Mutants of a minibinder against clostridial TsaE

The binder covers a surface made largely of loops on TsaE, a tRNA threonylcarbamoyladenosine biosynthesis protein from Clostridia. A glycine-rich loop leads into the start of a helix, and a neighboring loop presents serine, threonine and aromatic side chains. All structures and binding outcomes described here are predicted by computation, and none has been measured.

Target sequence: MYRHTVDGGNVELLELSVKTRSAEETRELGRLFATVLRARDIVLMTGSLGAGKTCFVGGVAEALRVKGYVSSPTFTLLHVHEPADAGQAQLNHFDVYRLDDADDFIRHGFDEISYHDGITLIEWGDRVRDALHEDPIELAITFGQDDDERILHFVFPDGRETDGDAFRRLLDGVERREQ

Starting binder, 72 residues: MDYIAMMREAVRNADVPEEYREVYLEQVDFIEFLAAEGDYELQRGEVEELIDLAKVYGMDELYKLLKAYLAQ

In silico complex, binder last:
Amino acid sequence: MYRHTVDGGNVELLELSVKTRSAEETRELGRLFATVLRARDIVLMTGSLGAGKTCFVGGVAEALRVKGYVSSPTFTLLHVHEPADAGQAQLNHFDVYRLDDADDFIRHGFDEISYHDGITLIEWGDRVRDALHEDPIELAITFGQDDDERILHFVFPDGRETDGDAFRRLLDGVERREQ
Amino acid sequence: MDYIAMMREAVRNADVPEEYREVYLEQVDFIEFLAAEGDYELQRGEVEELIDLAKVYGMDELYKLLKAYLAQ
């Protein structure tokens, strides 16, 4: 059961926690999550080193039908995946682990890229939060109790509650079919 | 045992498109670089991420080598 927190009675945030039991499930969750993303969306990704952030992005990339296999951009900072079909969103995949702060992100022009017509996923994104103009969707991926278990915690910001609810309904529908 | 050399060979032999083979060879090089720099926490994280990708993309030999590397 996931709860919204109401601040001042008018602002609602949707938070969801999802458990996966394999890399394949984490990738599939990324595929499902992509269906509620919009052009120019930014997703800040945090959590444990090695917990599956890049694997999740692979699922998103598949759903968006972008070109290329996904790999970690920790060294290169940014991988841009062009869409297979003209006019569809590109995927901007950042890893900002090696950046010092939000000012470095801006100096590289990465804030400009993030607000293009693409969809942007930023690994270690809490480091560059101050460079963002709007509240992003947030995702933390951590280890669960078993070696292959992961816990993915999503936070949809104010104004995106409907998309969070749609994602929750997709997850509920998958669970019913697996029963 | 030279796991890095074996990983490179596994990537060279993997059934993946050639343009992506170069990307994964760079990932193995990065894992080696992080070890040489003493950045073992980040290196472990990169190994774990590549394990997941190797599993998903069906790079079975690379998967086995990465698991063995992590276990040593």
């Amino acid at each position: 059961m996931y709860r919204h927190t109401v601040d001042g009675g008018n602002v609602e945030l949707l938070e969801l926690s999802v458990k996966t039991r394999s890399a394949e499930e984490t990738r599939e969750l990324g595929r499902l999550f992509a269906t509620v993303l919009r052009a120019r969306d930014i997703v800040l990704m945090t959590g444990s080193l090695g917990a599956g952030k890049t694997c999740f992005v692979g699922g998103v990339a598949e759903a968006l039908r972008v070109k290329g296999y996904v790999s970690s951009p920790t060294f290169t900072l940014l991988h841009v995946h062009e869409p297979a079909d003209a006019g569809q969103a590109q995927l901007n995949h950042f890893d900002v682990y090696r950046l010092d702060d939000a000012d470095d992100f801006i100096r590289h022009g990465f804030d400009e890229i993030s607000y293009h017509d693409g969809i942007t996923l930023i690994e270690w994104g809490d480091r560059v939060r101050d460079a963002l103009h709007e509240d992003p969707i947030e995702l933390a991926i951590t280890f669960g109790q078993d070696d292959d278990e992961r816990i993915l915690h999503f936070v949809f910001p104010d104004g995106r509650e409907t998309d969070g609810d749609a994602f929750r309904r997709l997850l509920d529908g998958v669970e019913r079919r697996e029963q | 045992m030279d796991y890095i050399a074996m990983m490179r060979e596994a990537v060279r032999n993997a059934d993946v498109p050639e343009e992506y083979r170069e990307v994964y060879l760079e990932q193995v090089d990065f894992i080696e670089f992080l070890a040489a720099e003493g950045d073992y926490e980040l290196q472990r994280g990169e190994v774990e991420e590549l394990i997941d990708l190797a599993k998903v993309y069906g790079m079975d030999e690379l998967y086995k080598l990465l698991k063995a590397y992590l276990a040593q």

In the starting model, binder helix 3 places Glu49 against the backbone of target Gly52, Lys53 and Thr54, and Glu46 against target Ser72 and Thr74. Helix 2 follows the target loop from Gly68 to Phe75. Each mutant is made from, and compared with, the best design so far, called the template. All mutations are in the binder.

The first mutant combines Phe30Leu and Gly45Lys, and its predicted binding is weaker. In the template, Phe30 of helix 2 rests against target Thr74 and Phe75, while Gly45 of helix 3 just grazes target Leu49 and Gly50. The mutant cannot be placed reliably on the target. Loss of the aromatic ring or crowding by the lysine could each be responsible, and neither mutation is kept.

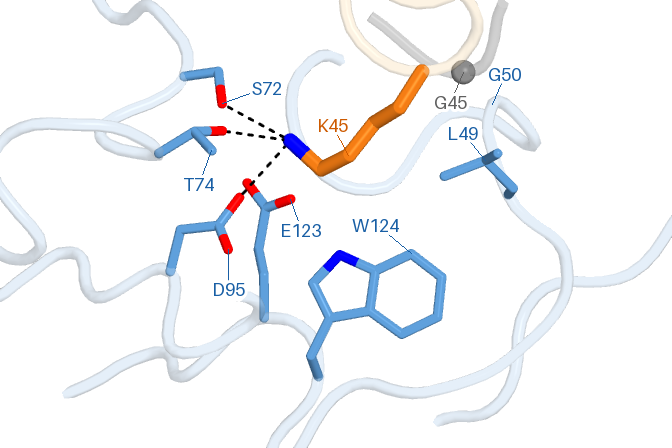
Gly45Lys near target Leu49, Gly50, Asp95 and Glu123, with the old residue in gray, the new side chain in orange and target residues in blue. Each close-up shows one of several predicted models, with close polar atoms joined by dashes; the text follows the consensus of the predictions, so the two can differ.

Tyr24Asn, in helix 2, is computed to be favorable. The tyrosine lies against target Tyr69 and hydrogen-bonds to the backbone of target Val70. The smaller asparagine stays in contact with Tyr69 and hydrogen-bonds to it, and binder Glu19 gains a hydrogen bond to the Tyr69 backbone. These polar contacts may suit the loop well enough to offset the packing lost between binder Tyr20 and target Gly68, and between binder Glu49 and target Thr54. This mutant becomes the template.

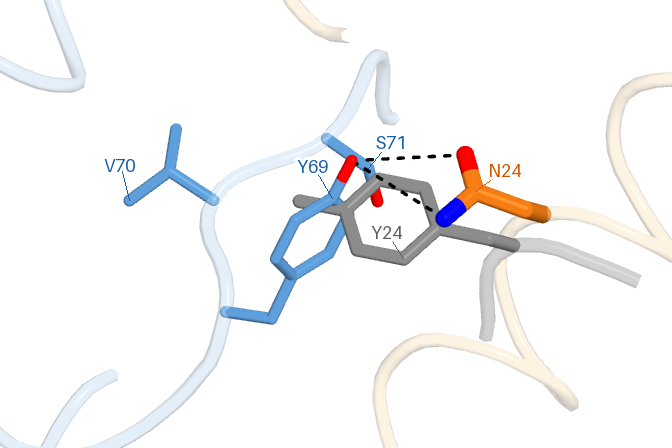
Tyr24Asn beside target Tyr69, Val70 and Ser71.

Glu48Asp leaves predicted binding essentially unchanged. Both side chains touch target Gly50 from helix 3 and both carry a negative charge, so the length of the acid appears to matter little. The template retains Glu48.

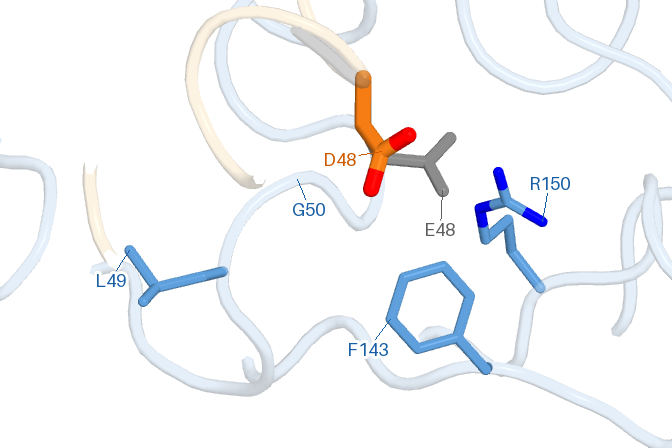
Glu48Asp with target Leu49, Gly50, Phe143 and Arg150.

Val23Leu and Leu53Met together are computed to be roughly neutral. On helix 2, Leu23 keeps the valine's contact with target Tyr69 and also reaches Ser71. On helix 3, Met53 meets target Cys55, whereas the leucine meets Thr54. Binder Pro17 comes into contact with target Tyr69, but Asn24 loses its contacts with that residue and Glu19 loses its hydrogen bond there. The gains and losses may cancel, and the template is unchanged.

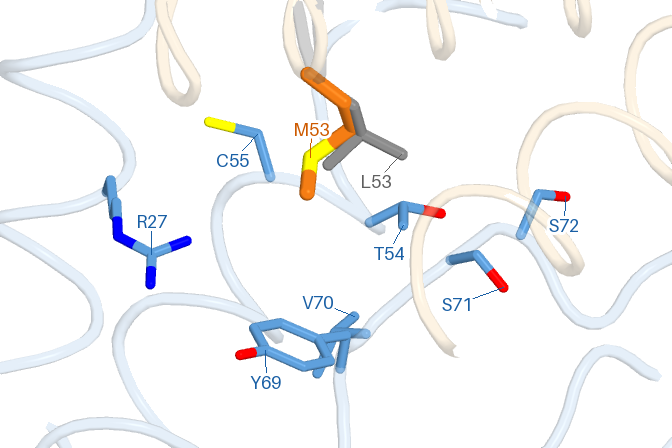
Leu53Met among target Arg27, Thr54, Cys55 and Tyr69.

With Leu42Ile, predicted binding is weaker. Leu42, on helix 3, sits against target Tyr97, and the mutant yields no dependable model of the complex. Since the two residues are alike in size and hydrophobicity, shape is a likely cause: isoleucine branches closer to the backbone and is also less suited to a helix. Leu42 stays.

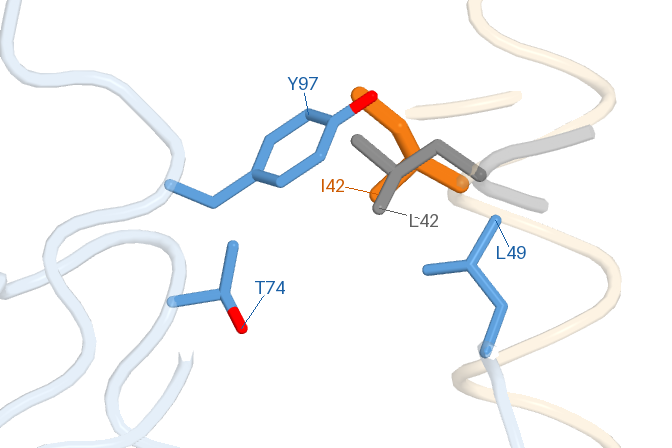
Leu42Ile next to target Leu49, Thr74 and Tyr97.

The helix 3 pair Glu48Leu and Glu49Tyr is computed to be unfavorable. Leu48 preserves the contact with target Gly50. Tyr49 gives up the glutamate's hydrogen bonds to the backbone of target Gly52, Lys53 and Thr54, lying instead along Thr54, Ser71 and Ser72 and bonding to the Val70 backbone. Backbone amides at the start of a helix form a natural site for an anion, so removing the carboxylate is a plausible cause, although it is not tested alone. The pair is set aside.

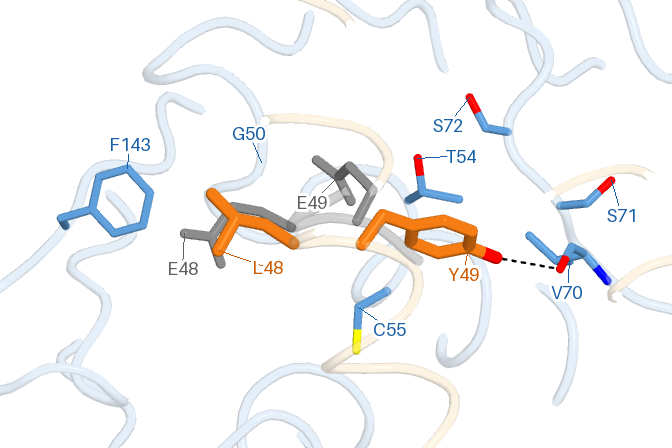
Glu49Tyr and Glu48Leu with target Gly50, Thr54, Val70, Ser71 and Ser72.

Predicted binding is much weaker when Leu53Tyr is combined with Val56Trp. In the template, these helix 3 positions face target helices, with Leu53 against Thr54 and Val56 against Ala23 and Arg27. Two large rings may not fit where the aliphatic side chains do, but the mutant's placement is too uncertain to show this. Neither is carried forward.

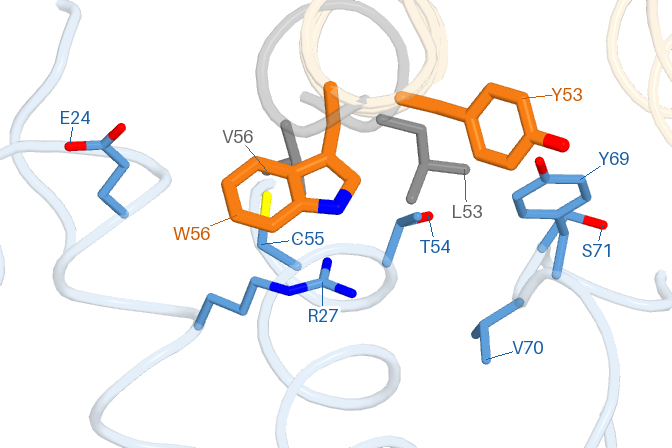
Leu53Tyr and Val56Trp near target Glu24, Arg27, Thr54 and Cys55.

Glu46Phe weakens predicted binding. The glutamate hydrogen-bonds to target Ser72 and Thr74, which a phenyl ring cannot do. No trustworthy complex emerges for the mutant, but the result suggests that these bonds are worth more than relief from the nearby negative charge of target Asp95. The template keeps Glu46.

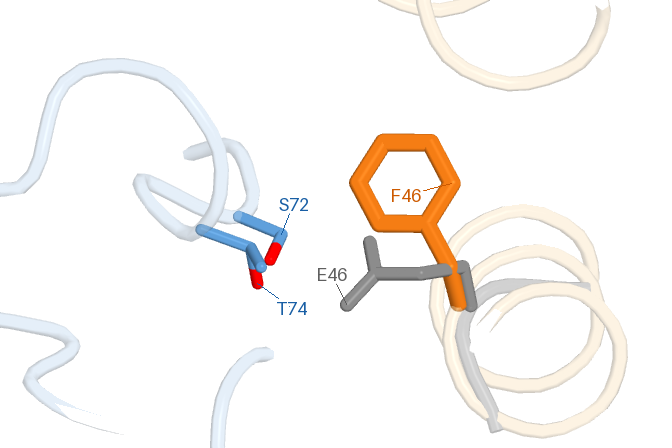
Glu46Phe beside target Ser72 and Thr74.

Leu42Phe with Gly45Ala is computed to be strongly unfavorable. Both mutations add bulk to helix 3, one where Leu42 meets target Tyr97 and the other where Gly45 passes close to target Leu49 and Gly50. The new contacts cannot be assigned with confidence. Crowding at either position could hold the helix away from the target, and the mutant is dropped.

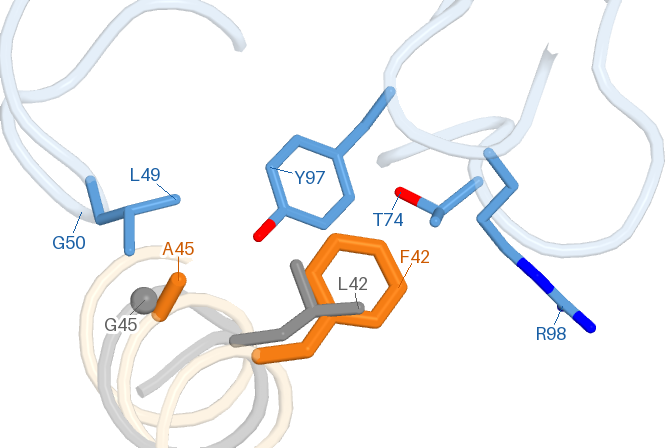
Leu42Phe and Gly45Ala with target Leu49, Gly50, Thr74 and Tyr97.

Combining Phe30Ile and Asp52Lys makes predicted binding far weaker. The first removes the ring that contacts target Thr74 and Phe75. The second puts a long, positive side chain on helix 3 where a short acid touches target Ala23 and Cys55. Without a reliable bound structure or single mutants, the loss cannot be divided between them, and the template stands.

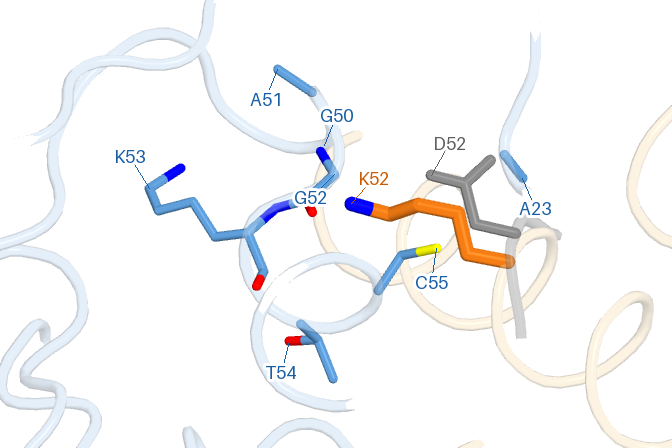
Asp52Lys near target Ala23, Gly52 and Cys55, with the mutant superimposed on the template's pose.

Phe30Tyr plus Leu42Gln causes a large fall in predicted binding. Both add polarity to nonpolar contacts, those of Phe30 with target Thr74 and Phe75 and of Leu42 with target Tyr97. Burying a hydroxyl or an amide without a partner is generally costly and may be so here, though the bound arrangement remains uncertain. Both original residues are retained.

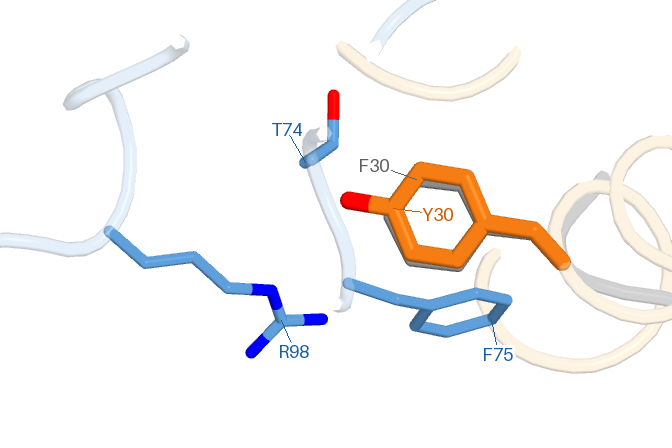
Phe30Tyr next to target Thr74, Phe75 and Arg98.

The mutant carrying Tyr20His and Glu46Phe is predicted to bind more weakly. His20, on helix 2, contacts target Tyr69 as the tyrosine does. Phe46 leans on target Ser72, and the glutamate's hydrogen bonds to Ser72 and Thr74 are gone. Glu46Phe is computed to be unfavorable by itself, so it could account for the result, and His20 offers no evident rescue. Neither is adopted.

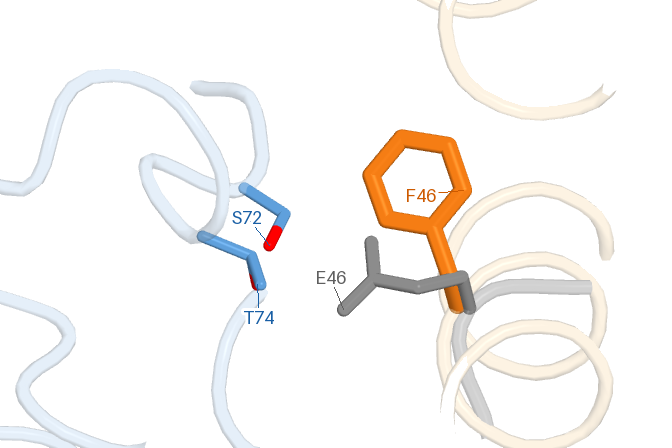
Glu46Phe in the double mutant, with target Ser72 and Thr74.

With Glu48Arg and Asp52Leu, predicted binding is much stronger. Arg48 keeps the contact with target Gly50 and extends to Phe143, while Leu52 touches target Ala23 and Cys55 just as the aspartate does. Binder Glu49 shifts its packing from target Gly50 to Thr54 and adds a hydrogen bond to the Cys55 backbone, and binder Lys55 now meets target Ala23. Arginine's long side chain and flat guanidinium group suit an aromatic neighbor, and removing two acids may also help Glu49 settle into its site. Both mutations enter the template.

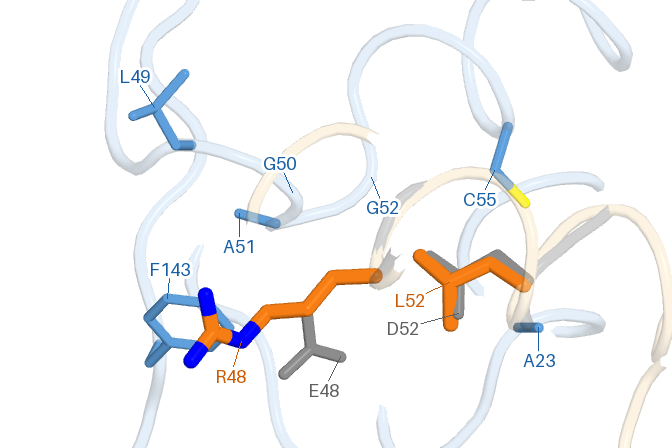
Asp52Leu and Glu48Arg with target Ala23, Gly50, Cys55 and Phe143.

Tyr20Leu, together with the reversion Leu52Asp, is computed to be favorable. Neither position changes partners: residue 20 stays on target Tyr69, and residue 52 on target Ala23 and Cys55. Binder Glu19 gains packing against target Tyr69, and binder Gln27 against target Ser71. Glu49 returns to target Gly50, giving up its Thr54 packing and Cys55 hydrogen bond. The smaller Leu20 may let helix 2 sit closer, although the two mutations are not separated. Leu52 is evidently dispensable here, which suggests that Arg48 matters in the preceding gain. This mutant becomes the template.

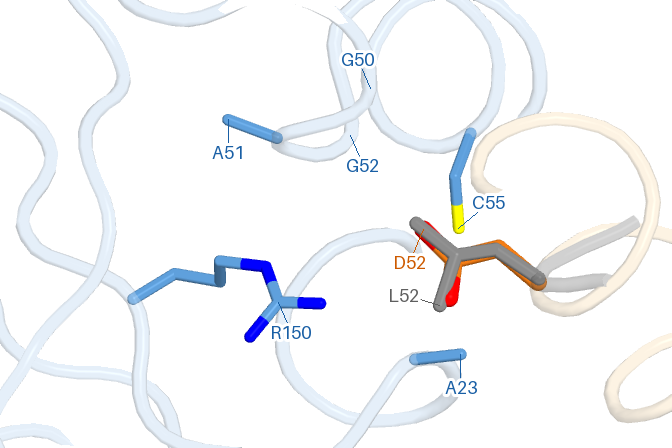
Leu52Asp near target Ala23, Cys55 and Arg150.

Gln27Leu and Leu42Ala together give far weaker predicted binding. On helix 2, Gln27 rests on target Ser71, whereas Leu27 only brushes Ser71 and Ser72. In this template Leu42 contacts target Thr74 and Tyr97, but Ala42 reaches only Tyr97. Binder Glu46 also loses its hydrogen bonds to target Ser72 and Thr74, suggesting that one or both replaced residues help position it. New contacts, including binder Phe33 with target Phe75 and a hydrogen bond from binder Asp39 to target Tyr97, do not appear to compensate. The mutations are not kept.

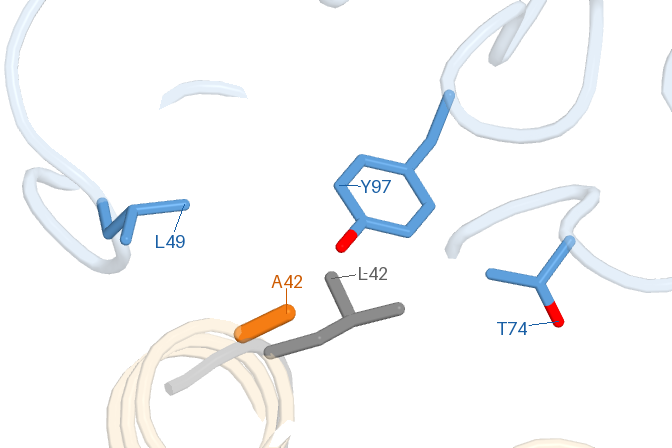
Leu42Ala beside target Leu49, Thr74 and Tyr97.

The best design of the series differs from the start by Tyr20Leu, Tyr24Asn and Glu48Arg. Its predicted binding is much stronger than that of the starting binder, and its interface is modelled with confidence.

Final binder: MDYIAMMREAVRNADVPEELREVNLEQVDFIEFLAAEGDYELQRGEVRELIDLAKVYGMDELYKLLKAYLAQ

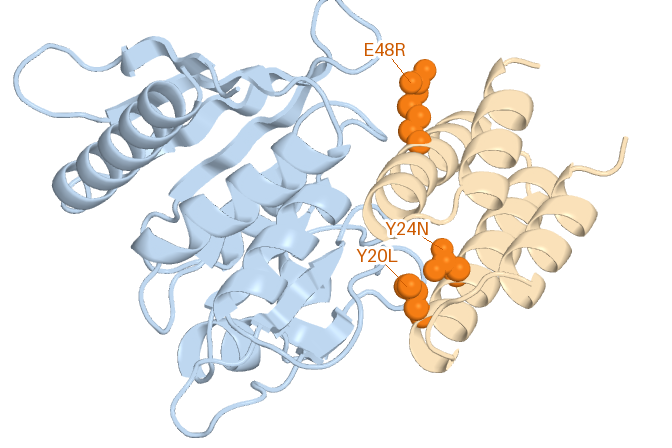
The final complex, with the target in pale blue, the binder in pale orange and the side chains that differ from the start as orange spheres.

Against this surface of TsaE, the predictions favor a helix bearing two glutamates, Glu49 for the backbone of target Gly52, Lys53 and Thr54, and Glu46 for target Ser72 and Thr74, even though each lies near a target acid. Beside them, they favor closely fitted nonpolar side chains, with Phe30 against target Thr74 and Phe75 and Leu42 against Thr74 and Tyr97. Asparagine is preferred to tyrosine at binder position 24. The best model also has Arg48 reaching target Phe143 and Leu20 on target Tyr69, although each is tested only alongside another mutation, and position 52 accommodates aspartate or leucine.

The clearest changes to avoid, according to the predictions, are phenylalanine at binder position 46 and isoleucine at 42. Evidence from paired mutations also argues against replacing Phe30, Gln27 or Glu49, making other substitutions at 42, adding a side chain at Gly45, placing lysine at 52, and introducing large aromatic residues at 53 and 56.